# Reading mutations in a minibinder for a cyclic nucleotide-binding domain

A tryptophan on a loop stands out at one edge of this site on a cyclic nucleotide-binding domain-containing protein from Gammaproteobacteria. Beside it, helices form a hydrophobic surface bordered by charged side chains. A 92-residue minibinder covers that surface, mainly with its helices 3 and 4.

Target sequence: MVIEQQLFLGALTEQEYRHWLDNAVVKTLSAGETLITEDDFPDIYLVLRGQFTMRRGERSPGMVGLDEFLTGWMTDREWMADRSMTLLSLDSGRFGQMLSVDPHRKRLFHQSVAPMLAGRLHRDLCATTEIPIALVQGFERGVRRFFELRQNFLK

Starting binder sequence: MKYLEKAHDAIENDASADEIIDLTQKGKDEMASKIKSKDEIEAASDIFDALIDVAKNAKKSGPGKKRLYKRIMAKTVVLLTMLIEQVLDLES

All structures and binding effects here are inferred by computation, not observed in experiments. Each variant is made from and compared with the incumbent, the best design so far. Mutations are always in the binder.

## L90→M

What happens when methionine replaces leucine near the end of helix 4?

Prediction: The mutation is harmless, with no clear benefit. Leucine rests against target R150, and methionine keeps that contact while also reaching F153. Both are nonpolar and similar in size, which may make them interchangeable here. The starting design remains the incumbent.

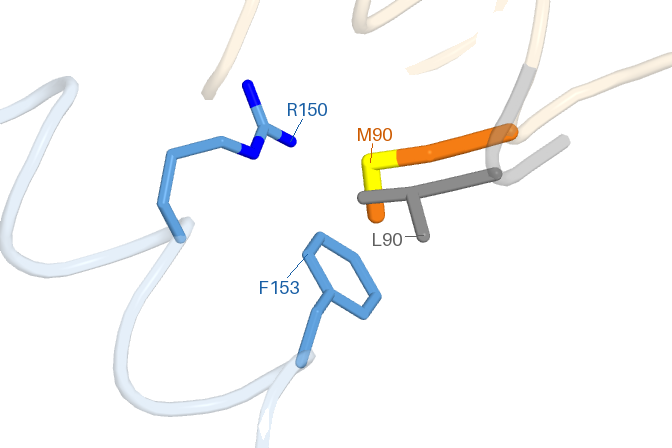
L90→M is shown with the old side chain in gray, the new one in orange, and target R150 and F153 in blue. Throughout, dashed lines are the polar contacts of just the one model drawn; the text goes by what most predictions agree on, which may be fewer bonds.

## I47→D

How does aspartate fare in place of this helix 3 isoleucine?

Prediction: It is very harmful. Isoleucine covers target F139, G142 and V143, whereas the aspartate variant cannot be placed reliably on the target. A likely cause is that the carboxylate would have to shed its water against a nonpolar patch that offers no compensating charge.

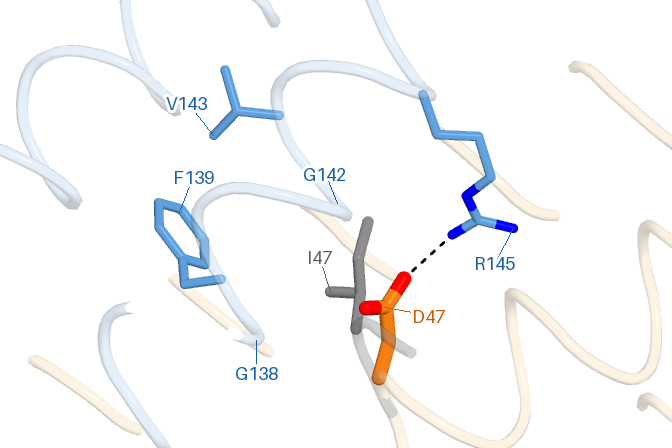
I47→D is shown with target F139, G142 and V143.

## R67→N

What follows from exchanging arginine for asparagine in helix 4?

Prediction: The exchange is harmless but is not carried forward. Arginine forms salt bridges with target E38 and D39, while the shorter, neutral asparagine only grazes target D76. Those bridges seem to add little, perhaps because water competes for the charges.

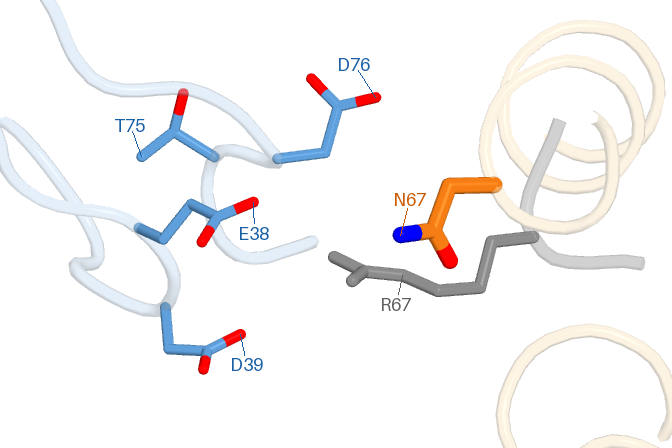
R67→N appears beside target E38, D39 and D76.

## L79→F

What does an aromatic ring do in the middle of helix 4?

Prediction: Phenylalanine is very harmful. Leucine fits against target A114, A118 and F139; the ring keeps A118 and F139 but trades A114 for V143. Although binder Y69 gains a hydrogen bond to target E130, helix 3 loses contacts with target F146, L149 and R150. The extra bulk may disturb how the binder sits.

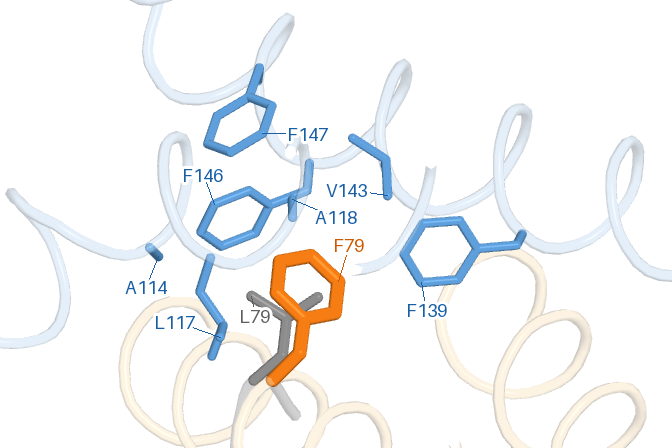
L79→F is drawn among target A114, A118, F139 and V143.

## L83→E

How does glutamate compare with leucine one turn farther along?

Prediction: This mutation is harmful. Leucine touches target F146 and F147, while glutamate retains only F146, and binder D46 loses contact with target G142. A charged group is probably a poor partner for these aromatic rings.

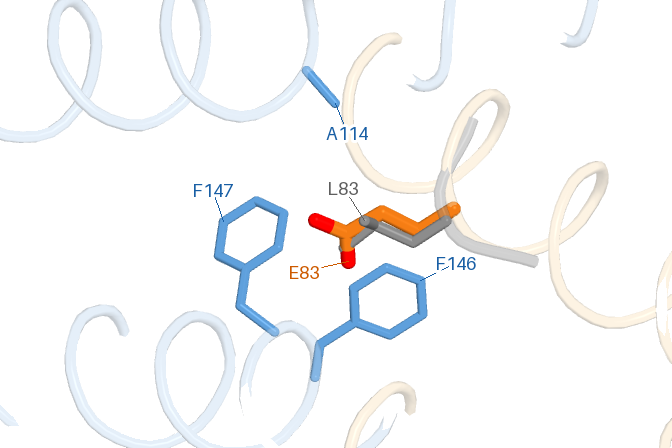
L83→E is shown with target F146 and F147.

## A74→L

What is the effect of enlarging this helix 4 alanine to leucine?

Prediction: The change is helpful. Alanine makes no lasting contact with the target, but leucine reaches W73, the target's loop tryptophan. Covering part of that broad ring with a nonpolar side chain plausibly explains the gain. This variant becomes the incumbent, and L74 is carried forward.

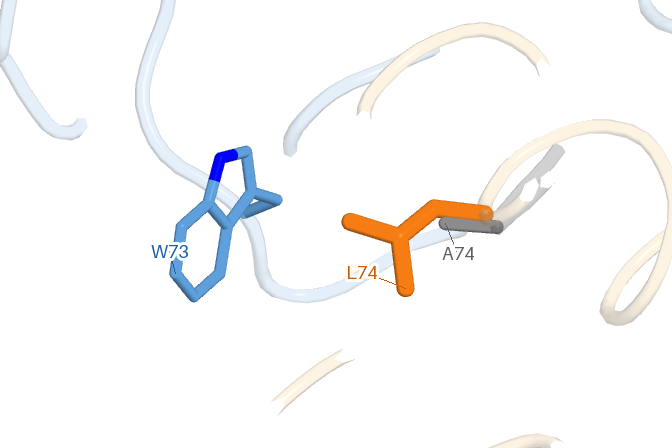
A74→L appears next to target W73.

## L74→Y

What if the same position holds tyrosine?

Prediction: Relative to leucine, tyrosine is harmful. It keeps the contact with target W73 and also leans on T71, hydrogen bonding to its backbone. However, neighboring binder K75 loses its packing against target D67 and L117 while gaining a salt bridge to D76. That rearrangement may cost more than the new contacts return, and L74 stays.

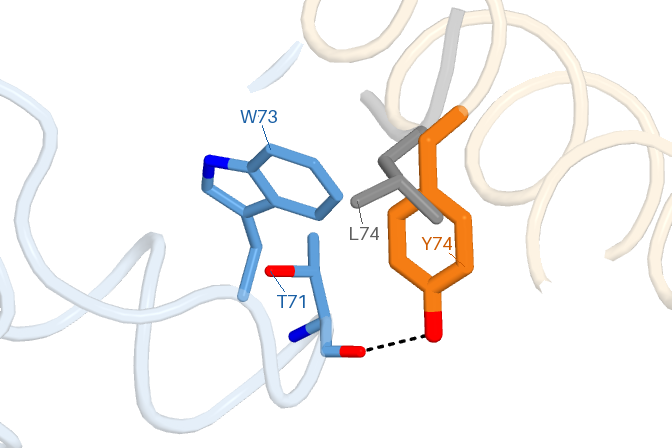
L74→Y is drawn with target T71 and W73.

## D39→L

How does the binder respond to leucine in place of this helix 3 aspartate?

Prediction: The substitution is harmless and leaves the incumbent in place. Either side chain touches target L149, so a more hydrophobic residue finds no new partner. Binder R67 loses its salt bridge with target E38, again at no evident cost.

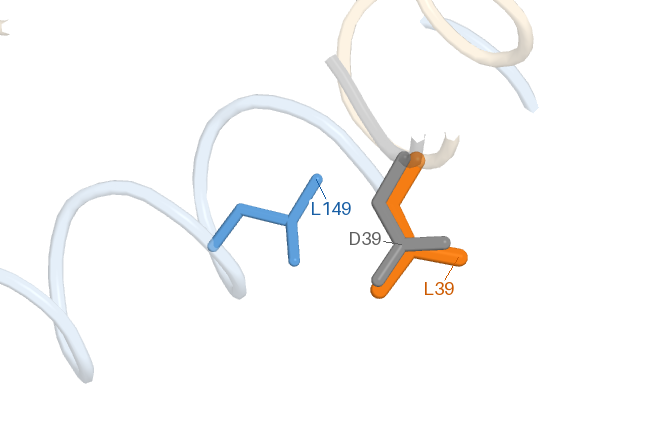
Binder D39→L is shown beside target L149.

## A43→Y

What comes of putting tyrosine at this alanine in helix 3?

Prediction: The result is very harmful. Alanine sits against target R145 and F146, whereas tyrosine lies along R141 and R145. New contacts form elsewhere, but nearby binder D39, E42 and D46 lose interactions with target L149, R145 and G142, respectively. The helices probably approach too closely here to admit a ring without shifting.

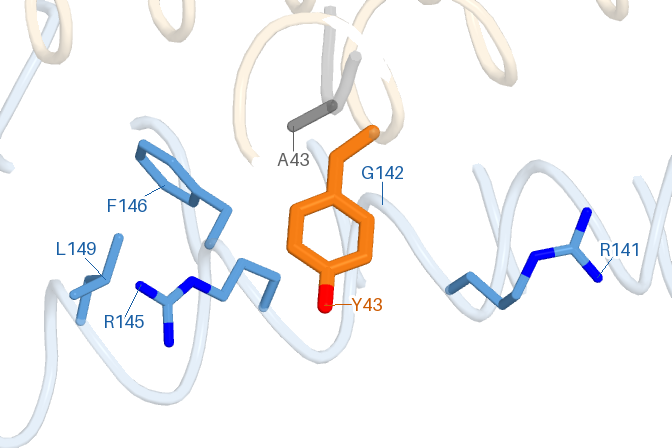
A43→Y appears with target R141, R145 and F146.

## Y69→K

How does lysine compare with tyrosine at this helix 4 position?

Prediction: Lysine is harmless, though it is not adopted. A nonpolar contact with target I131 gives way to a salt bridge with E130, and some helix 3 contacts shift. This target loop offers both kinds of partner, and they may be of similar value.

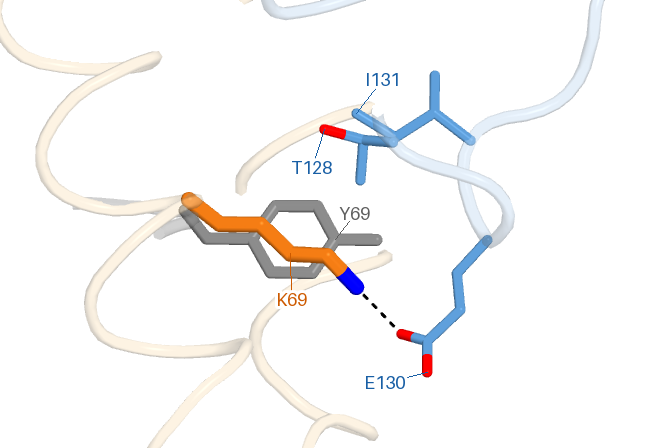
Y69→K is drawn near target E130 and I131.

## L79→V

What happens when this leucine is shortened to valine?

Prediction: Shortening it is very harmful. Valine touches target L117 and A118 but lacks leucine's contacts with A114 and F139. Binder K75 and Q86 also lose contact with target L117 and R150, respectively. Valine seems too short to span the pocket, and its branching near the backbone is generally less favorable in a helix.

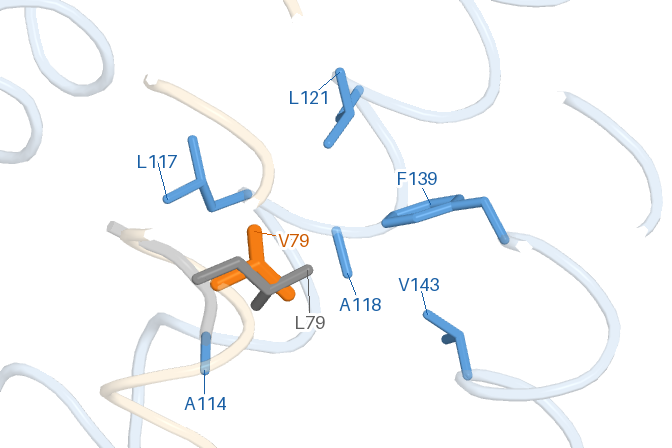
L79→V is shown among target A114, L117, A118 and F139.

## L79→F with L74 present

How does phenylalanine fare on the current incumbent?

Prediction: It is again very harmful. The ring keeps target A114 and A118 but exchanges F139 for V143 and F147, while binder L83 loses its own contact with F147. Together with the valine result, this suggests that the pocket selects for shape as well as hydrophobicity.

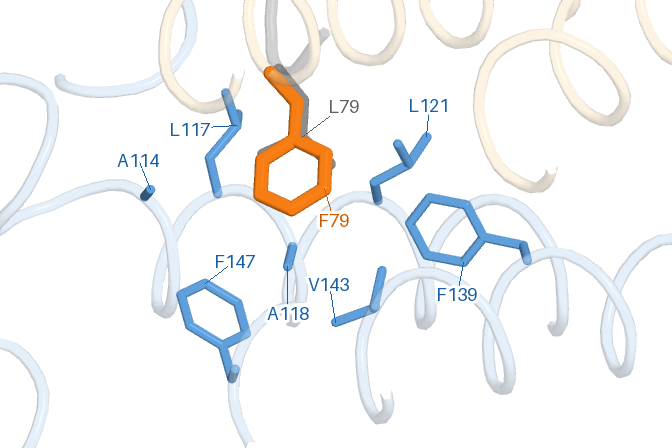
L79→F appears among target A114, A118, F139, V143 and F147.

## I72→V

What does removing one carbon from this helix 4 isoleucine do?

Prediction: The trim is harmful. Both residues touch target L125, so the contacts alone do not explain the difference. Valine may simply fill the space less completely.

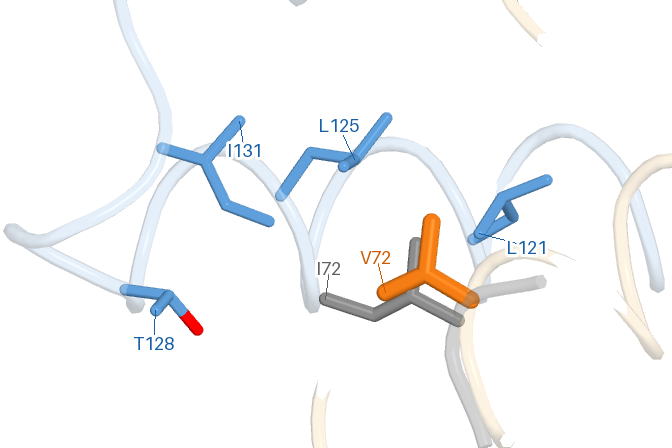
I72→V is drawn with target L121 and L125.

## L90→M with L74 present

What does methionine at position 90 do in this background?

Prediction: Once more it is harmless, and leucine stays. Here leucine already reaches both target R150 and F153, and methionine does the same, consistent with a position that accepts either shape.

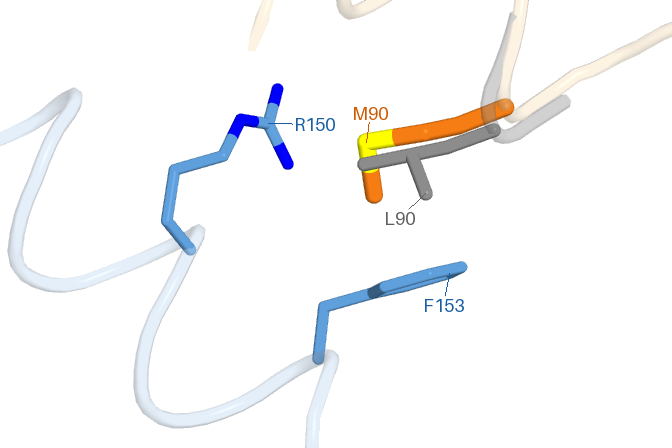
L90→M is shown beside target R150 and F153.

## Y69→W

What follows from replacing this tyrosine with tryptophan?

Prediction: The larger ring is harmless but does not displace the incumbent. It rests on target I131 as tyrosine does, while binder L68 loses touch with target T128. Since lysine also serves, position 69 appears undemanding.

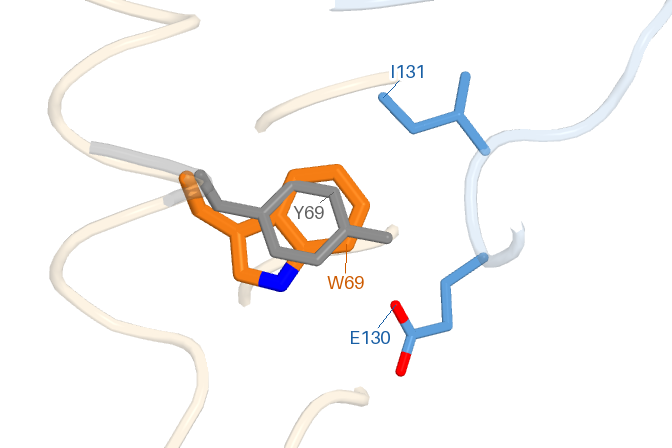
Y69→W appears with target E130 and I131.

## A50→Y

How does tyrosine fare at this helix 3 alanine?

Prediction: It is harmful. Alanine touches target F139, and tyrosine spreads over L125, L135 and G138 as well, while binder N57 loses contact with target P132. The ring may wedge into a closely fitted region, so a broader footprint need not mean better predicted binding.

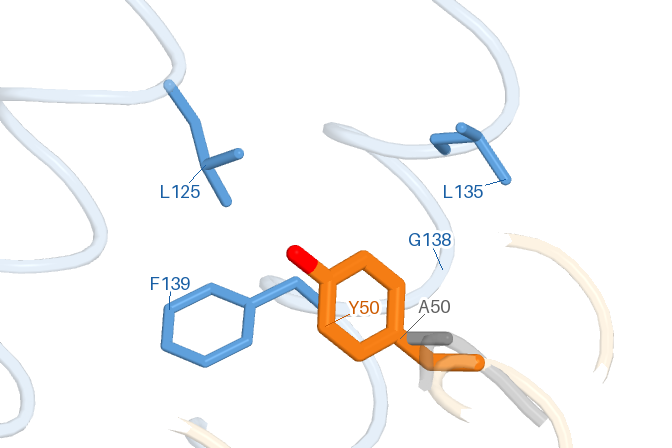
A50→Y is drawn among target L125, L135, G138 and F139.

## E12→M

What is the effect of exchanging glutamate for methionine in helix 1?

Prediction: Methionine is helpful. Glutamate only brushes target T71 and W73, whereas methionine settles against G72 and W73. A flexible, nonpolar chain probably suits the tryptophan better than a carboxylate does.

Other shifts may contribute. Binder H8 regains a hydrogen bond to the backbone of target T71, and binder R67 turns from target E38 and D39 to D76, against which binder R71 no longer rests. The variant becomes the incumbent, carrying A74→L + E12→M.

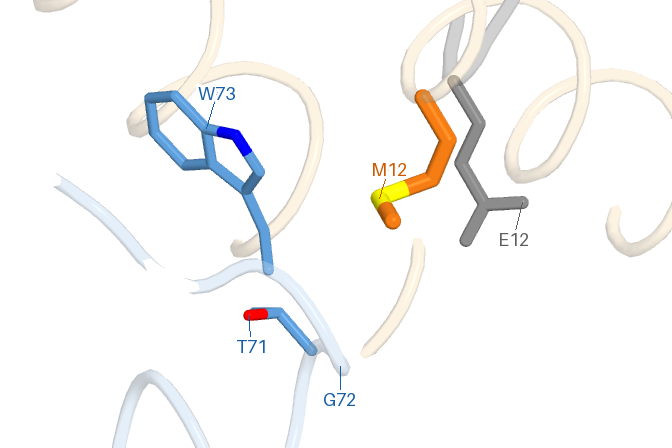
E12→M is shown with target T71, G72 and W73.

## N57→I

How does isoleucine compare with asparagine late in helix 3?

Prediction: The mutation is harmless and is not retained. Asparagine touches target P132, while isoleucine meets E130 and I131. Binder Y69 gains a hydrogen bond to target E130 as binder K65 loses contact with it. Contacts along this loop seem to rearrange with little net effect.

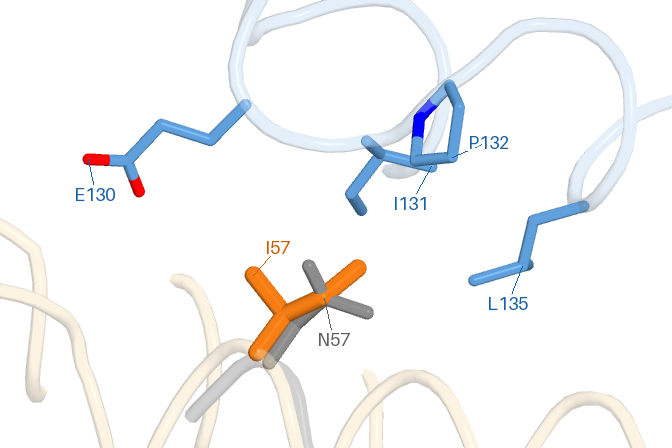
N57→I appears near target E130, I131 and P132.

## A74→L + E12→M

The best design overall combines these two mutations and is predicted to be far better than the starting binder.

Final binder sequence: MKYLEKAHDAIMNDASADEIIDLTQKGKDEMASKIKSKDEIEAASDIFDALIDVAKNAKKSGPGKKRLYKRIMLKTVVLLTMLIEQVLDLES

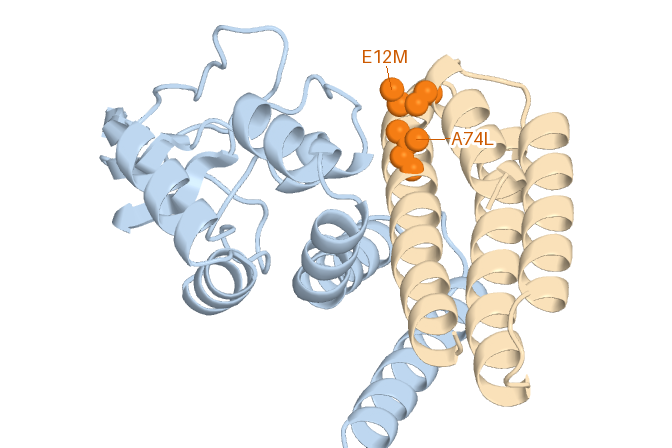
The whole final complex has the target in pale blue and the binder in pale orange, with the side chains from A74→L + E12→M as orange spheres.

## What this target wants from a binder

The predictions favor a closely fitted nonpolar core. Binder I47 lies over target G142 and V143, I72 against target L121 and L125, L79 between target A114, A118 and F139, and L83 on target F146. Leucine is strongly preferred to valine or phenylalanine at 79, and alanine is preferred to tyrosine at 43 and 50. Binder K75, V78 and M82 also line the modelled interface, though no variant tests them.

At the edge, the predictions favor medium-sized hydrophobic side chains around target W73, with leucine at binder position 74 and methionine at 12. Binder positions 39, 57, 67, 69 and 90 tolerate the substitutions tried without clear gain.

For predicted binding, the changes to avoid are acidic residues at binder positions 47 and 83, shortening to valine at 72 and 79, and aromatic bulk at 43, 50, 74 and 79.